The starting design is a 74-residue minibinder against a resolvase HTH domain-containing protein from Vagococcus. It lays its second strand along a target strand and rests its second helix against a neighbouring loop. All structures and binding effects here are computed, not measured in a laboratory.

Target: MKIGFIRGLTVNAEMANSCDKIIFADDTKGVSQAITAFIDEYAEEELFFQSLVELRLQISQMLPILEKANERCVTIRFIDKGHLPQLTDREYMRVLLGFSRQEKKIRSICTKESLARVRLEGTVIGRPAISTTTINEIRSLSHQHGKSIREVSAICGVSIGTVHKYAKK

Starting design: GPTYPGPEISPRDKEGRLWAYYFRKRPSGRIELIRVPYEEVPERIERGSPIPIARTLAELERALQEEARAAAAQ

Modelled complex:
Amino acid sequence: MKIGFIRGLTVNAEMANSCDKIIFADDTKGVSQAITAFIDEYAEEELFFQSLVELRLQISQMLPILEKANERCVTIRFIDKGHLPQLTDREYMRVLLGFSRQEKKIRSICTKESLARVRLEGTVIGRPAISTTTINEIRSLSHQHGKSIREVSAICGVSIGTVHKYAKK
Amino acid sequence: GPTYPGPEISPRDKEGRLWAYYFRKRPSGRIELIRVPYEEVPERIERGSPIPIARTLAELERALQEEARAAAAQ
């Protein structure tokens, strides 16, 4: 049996003329989860998508879907392969899977580089000049004991400007 | 007797076959579009299957959008 999957509630002639049954996406669930469930349910049938554009999925978002199809030994048929109409469905899936894996790898590298940059920036920026114990003492002497800024500065061993800064809440 | 959709129900496929289309709503609320060979329609109606919903693909799309609007309103 020829089973199609459509994201949303629109059908075109090509899908209607290619499929014996068309499943429309459940809006209450994530699209990737809906598609992997579709592949699991109909793994023994001929499966059809209109296009990546119809699914509104970036190639990187296809990775879990393509891995599920590969696990189940399913070749998904794409009615519109965009700029690659000369490819068979098997070749098209192989191309998409390869690019999906490459994009995942690139994103992992970029994430690691961003985290390294944040750690370096955090190390340069994030060390306070005075301890939290001293900050709490400034607040206690200022708020609970009614000491003047000058008195707190003398007791805590910090500048008048530092007392003023931390006594404010 | 009852009247059935004519041969203008949908464009012929690549093999020149005529199809009839109807919607099915699953217990989960999932909507499906089903096609059957046009020649099977009289027997299916006799067995209690719904009358096909559309004669053109534009009518199929309109009917689907109407069904979805009705489902969302509930």

Binder I31, L33 and R35 make backbone hydrogen bonds with target F24, I22 and D20, respectively. Salt bridges join binder R30 to target E41 and binder R35 to target D20, while the helix covers target L9, T10, V11 and A13. From here on, residues belong to the binder unless labelled as the target's, and the parent sequence is the best design so far.

Trial 1 makes R12E, Y21F, E46I and L57E. Y21 hydrogen-bonds to target A16 and N17, L57 touches target A13, R12 grazes target N17, and E46 has no stable contact. Predicted affinity decreases sharply, and no reliable pose emerges. Losing the tyrosine hydroxyl or adding acidic groups could matter, but the edits cannot be separated.

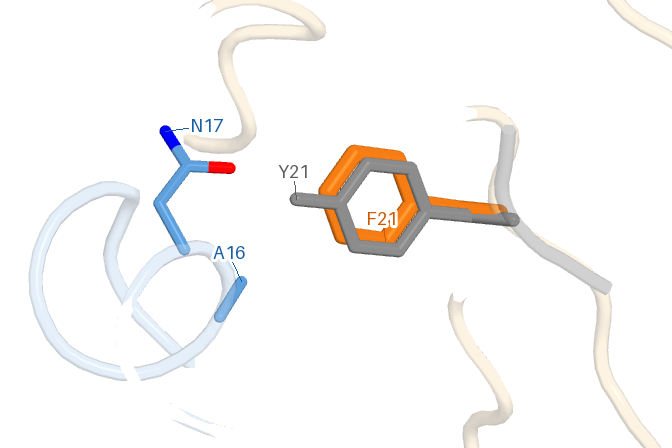
Y21F near target A16 and N17, with the old side chain gray, the new one orange and target residues blue. These views use one predicted model apiece and draw its polar contacts as dashes; only those that persist from model to model count as bonds in the text.

Trial 2 makes R26A, I34L, E67Q and A68L. R26 sits near the similarly charged target K21, I34 brushes target D20 and K21, A68 touches target L9, and E67 has no regular partner. The variant ranks far better and becomes the parent sequence. L68 spans target L9, T10, V11 and F24, and L34 rests on target K21, although L64 loses some packing. Fuller hydrophobic coverage and less charge repulsion are both plausible reasons.

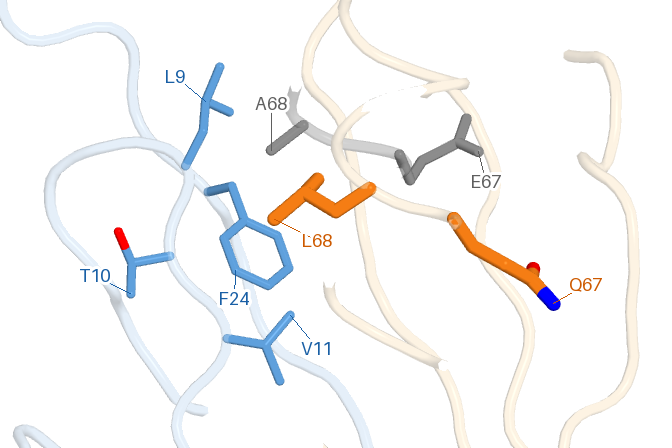
A68L and E67Q with target L9, T10, V11 and F24, the old binder overlaid on the new pose.

Trial 3 combines L34I, Q65R and L68A. L34 touches target K21, Q65 hydrogen-bonds to the backbone of target L9 and V11, and L68 covers the target loop and F24. These edits are expected to hurt badly. I34 keeps its contact, but R65 disengages and A68 reaches only target T10, suggesting the damage lies in the helix.

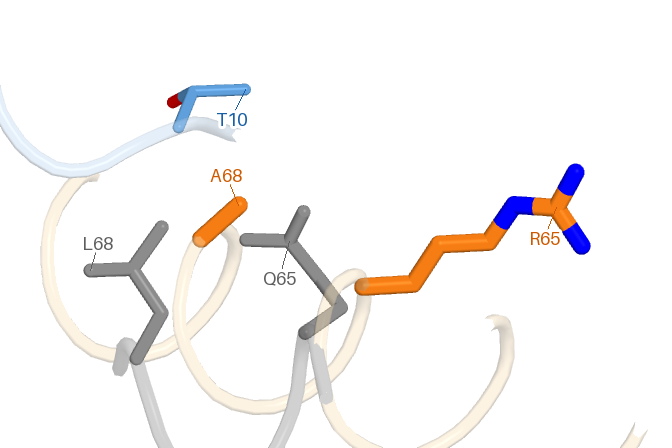
L68A and Q65R with target T10, the old binder overlaid on the new pose.

Trial 4 introduces Y21M, L34I and L57D, at residues touching target A16, K21 and N17, respectively. Predicted affinity increases, and all three edits carry forward. M21 still contacts target A16, without the hydrogen bond, and I34 stays on target K21. D57 touches target A13 and hydrogen-bonds to target N17, a polar partner that may suit aspartate better than leucine.

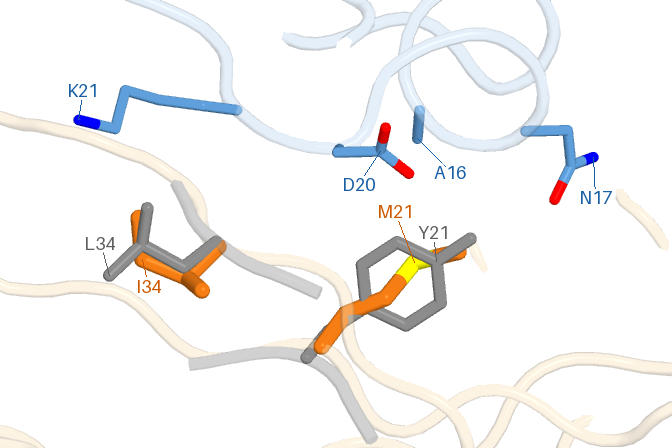
Y21M and L34I with target A16, N17, D20 and K21.

Trial 5 makes R12P, M21I, D57E and L68A. R12 has no stable contact, M21 meets target A16, D57 meets target A13 and N17, and L68 covers target L9, T10 and F24. The design ranks far worse, with no dependable pose. Shrinking L68 is a plausible cause, though the other edits may contribute.

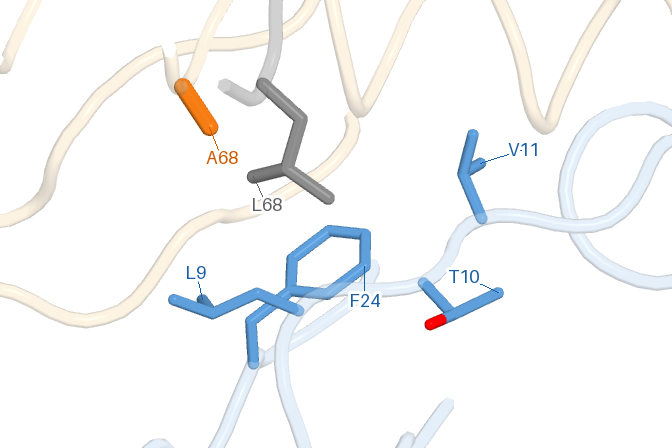
L68A with target L9, T10, V11 and F24, overlaid on the parent's pose.

Trial 6 brings E8I, S10L and E46R. S10 grazes target N17, while the others have no lasting contact. The result is expected to be a stronger binder and becomes the parent sequence. None of the new side chains engages the target steadily. L60 and E61 gain contact with target A13 and D57 loses its hydrogen bond, but these shifts do not clearly explain the gain.

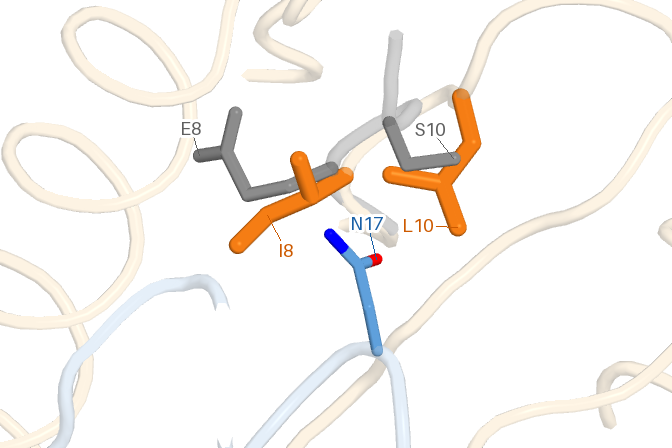
S10L and E8I with target N17.

Trial 7 makes I31V, Q65L and L68Y. I31 pairs with target F24, Q65 now only skims the target loop, and L68 contacts target L9, T10 and F24. The modelled interface deteriorates greatly. The binder shifts, leaving L65 against target L9 while V31 and Y68 disengage. Tyrosine may fit poorly where leucine sat, or the shorter valine may loosen the strand.

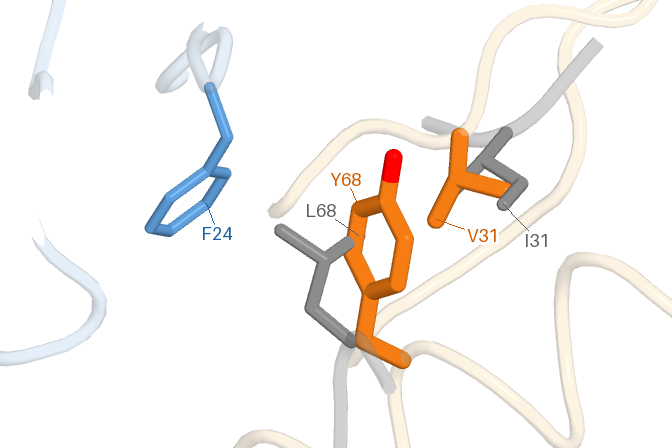
L68Y and I31V with target F24, the old binder overlaid on the new pose.

Trial 8 combines D57Y, L60F and Q65R. D57 and L60 both touch target A13, and Q65 skims the loop. Predicted affinity decreases steeply. Y57 hydrogen-bonds to target N17, F60 meets target A16 and R65 meets target T10, but E61 and L68 lose some packing. The larger side chains may disturb how the helix sits.

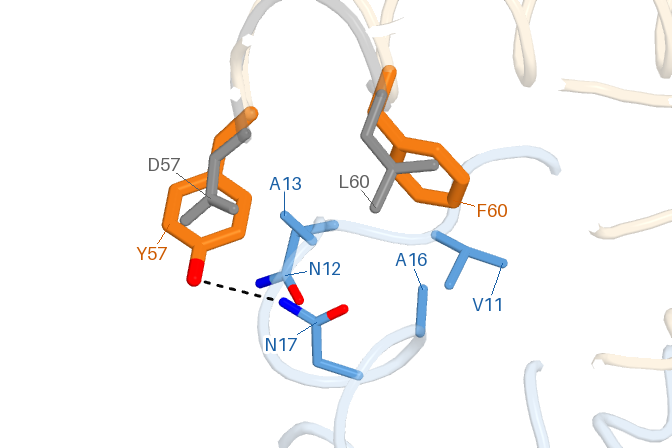
L60F and D57Y with target V11, N12, A13, A16 and N17.

Trial 9 introduces M21I, E61M and L68R. M21 touches target A16, E61 hydrogen-bonds to the backbone of target A13, and L68 covers target L9, T10 and F24. This variant is expected to be a much weaker binder. I21 hardly reaches target A16, and M61 moves to target T10, losing the hydrogen bond. R68 bonds to the backbone of target L9 and touches target F24, but its charge probably suits this greasy patch poorly.

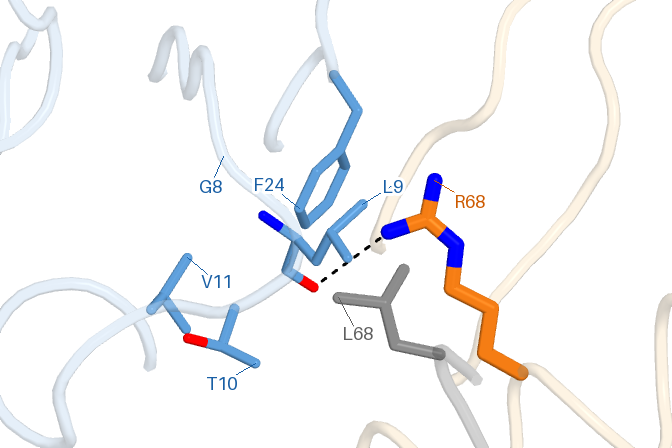
L68R with target G8, L9, T10, V11 and F24.

Trial 10 makes R30Y, E32M and L60E. R30 and E32 flank target I23 and form salt bridges with target E41 and K21, respectively, while L60 touches target A13. The design ranks far worse and cannot be placed reliably. Removing both charge pairs and putting an acid beside an alanine are likely liabilities.

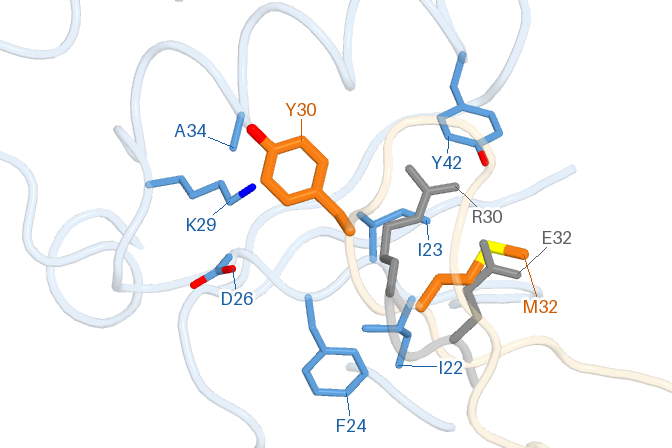
R30Y and E32M with target residues including I22, I23, F24 and Y42.

Trial 11 edits the strand with R30N, L33I and R35M. R30 pairs with target E41, L33 lies against target I22 and F24, and R35 engages target D20 and the backbone of target N17 and C19. Predicted affinity decreases greatly, leaving no trustworthy pose. Neither arginine replacement can form a salt bridge, which may explain the loss.

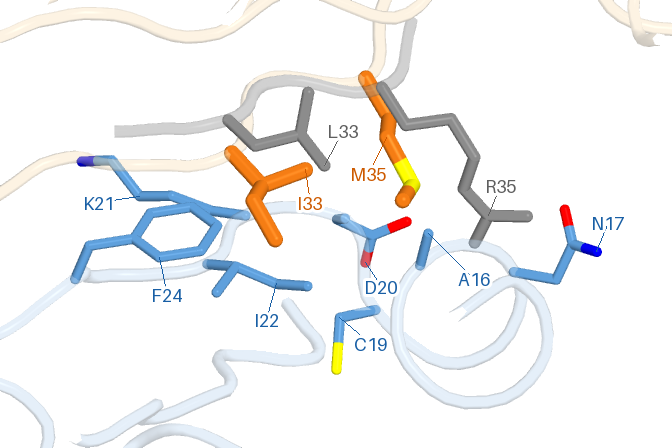
R35M and L33I with target N17, C19, D20, I22 and F24, overlaid on the parent's pose.

Trial 12 brings R30L, R35W and L68W. The arginines pair with target E41 and D20, and L68 covers the patch around target L9. The combination is expected to hurt severely. No pose is dependable, perhaps because salt bridges disappear and the tryptophans are hard to accommodate.

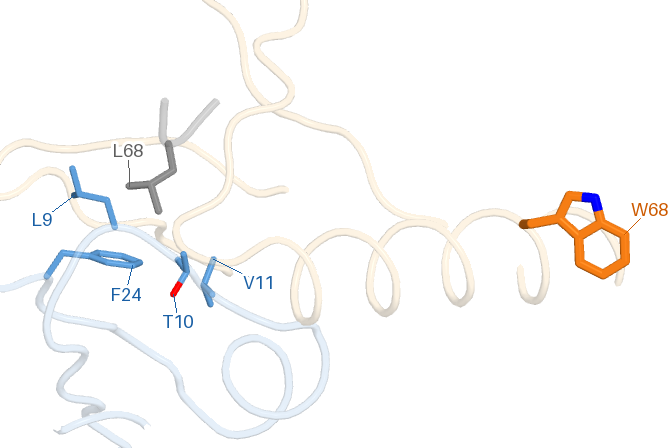
L68W with target L9, T10, V11 and F24, overlaid on the parent's pose.

Trial 13 makes R35K, L64I and L68R. R35 engages target N17, C19 and D20, L64 touches target V11, and L68 meets target L9, T10 and F24. The modelled interface deteriorates markedly. K35 still hydrogen-bonds to the target backbone but loses the salt bridge, while I64 keeps its contact. R68 again brings charge to target L9 and F24, so lysine cannot be blamed alone.

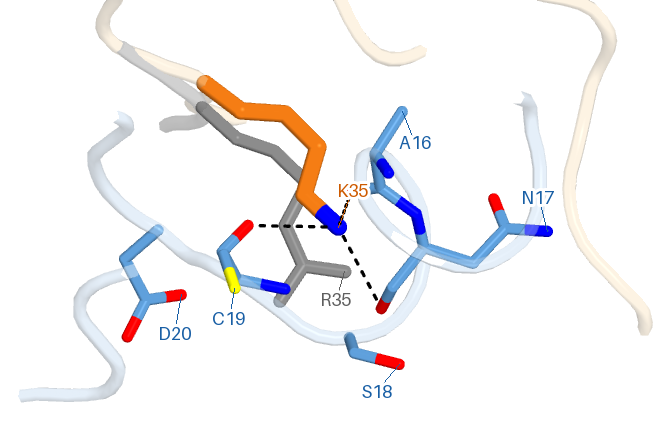
R35K with target A16, N17, S18, C19 and D20.

Trial 14 combines R30K, L60K and E61R. R30 contacts target I23 and E41, while L60 and E61 meet target A13. The variant ranks far worse. K30 retains the salt bridge and K60 bonds to the backbone of target V11, but the pose shifts, R61 only brushes the loop, and I31 unpairs from target F24. The long, positive side chains on the helix may displace the binder.

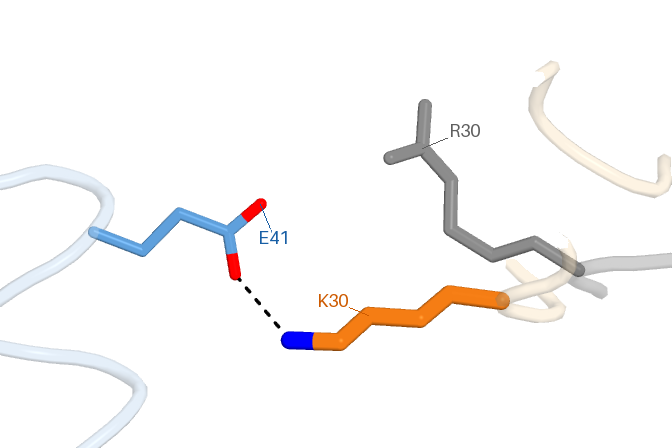
R30K with target E41, the old binder overlaid on the new pose.

Trial 15 introduces E32R, L33Q and R35Y. E32 pairs with target K21, L33 covers target I22 and F24, and R35 pairs with target D20. A much weaker binder is expected, and its placement is uncertain. Likely costs are repulsion from target K21, a polar group on a hydrophobic surface, and lost salt bridges.

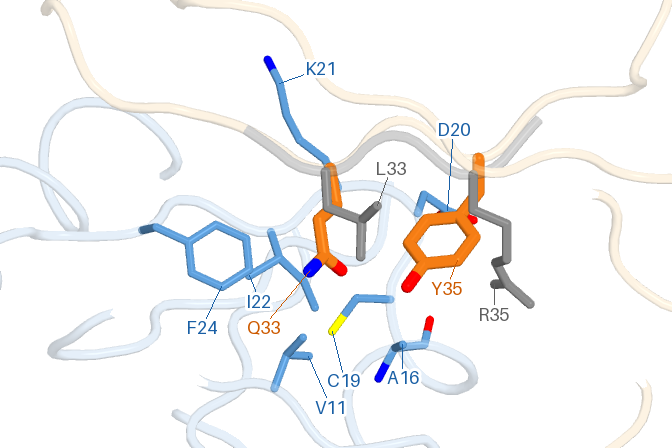
R35Y and L33Q with target C19, D20, K21, I22 and F24, overlaid on the parent's pose.

Trial 16 makes E32I, R35F and L68I. E32 and R35 pair with target K21 and D20, and L68 rests on target L9, T10 and F24. Predicted affinity decreases sharply, with no reliable pose. The hydrophobic strand replacements probably leave the target's charges without partners, and the effect of I68 is unresolved.

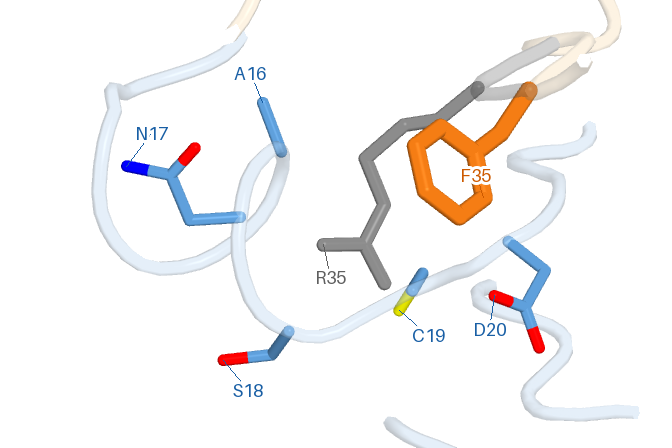
R35F with target A16, N17, S18, C19 and D20, overlaid on the parent's pose.

The best design comes from trial 6 and ranks far better than the start. It carries E8I, S10L, Y21M, R26A, E46R, L57D, E67Q and A68L, with position 34 back to isoleucine.

Final design: GPTYPGPIILPRDKEGRLWAMYFRKAPSGRIELIRVPYEEVPERIRRGSPIPIARTDAELERALQEQLRAAAAQ

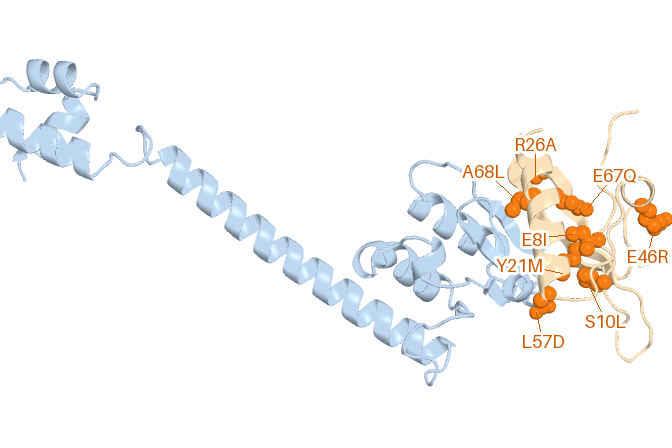
The final complex, with the target pale blue, the binder pale orange and side chains that differ from the start as orange spheres.

Because every trial changes several residues, the preferences at single positions are inferences. The predictions favor a paired strand with complementary charges: R30 for target E41, E32 for target K21, and R35 for target D20 and the nearby backbone. Between them, hydrophobic I31 and L33 cover target F24, with L33 also on target I22, while M21 on the first strand meets target A16.

On the helix, they favor leucine at 68 against target L9, T10 and F24, leucines at 60 and 64 against target A13 and V11, a small aspartate at 57, and glutamate at 61 to accept a backbone hydrogen bond. They argue against removing the strand's salt bridges, placing positive charge near target K21, putting bulky or charged groups at 60, and making 68 tiny, aromatic or charged.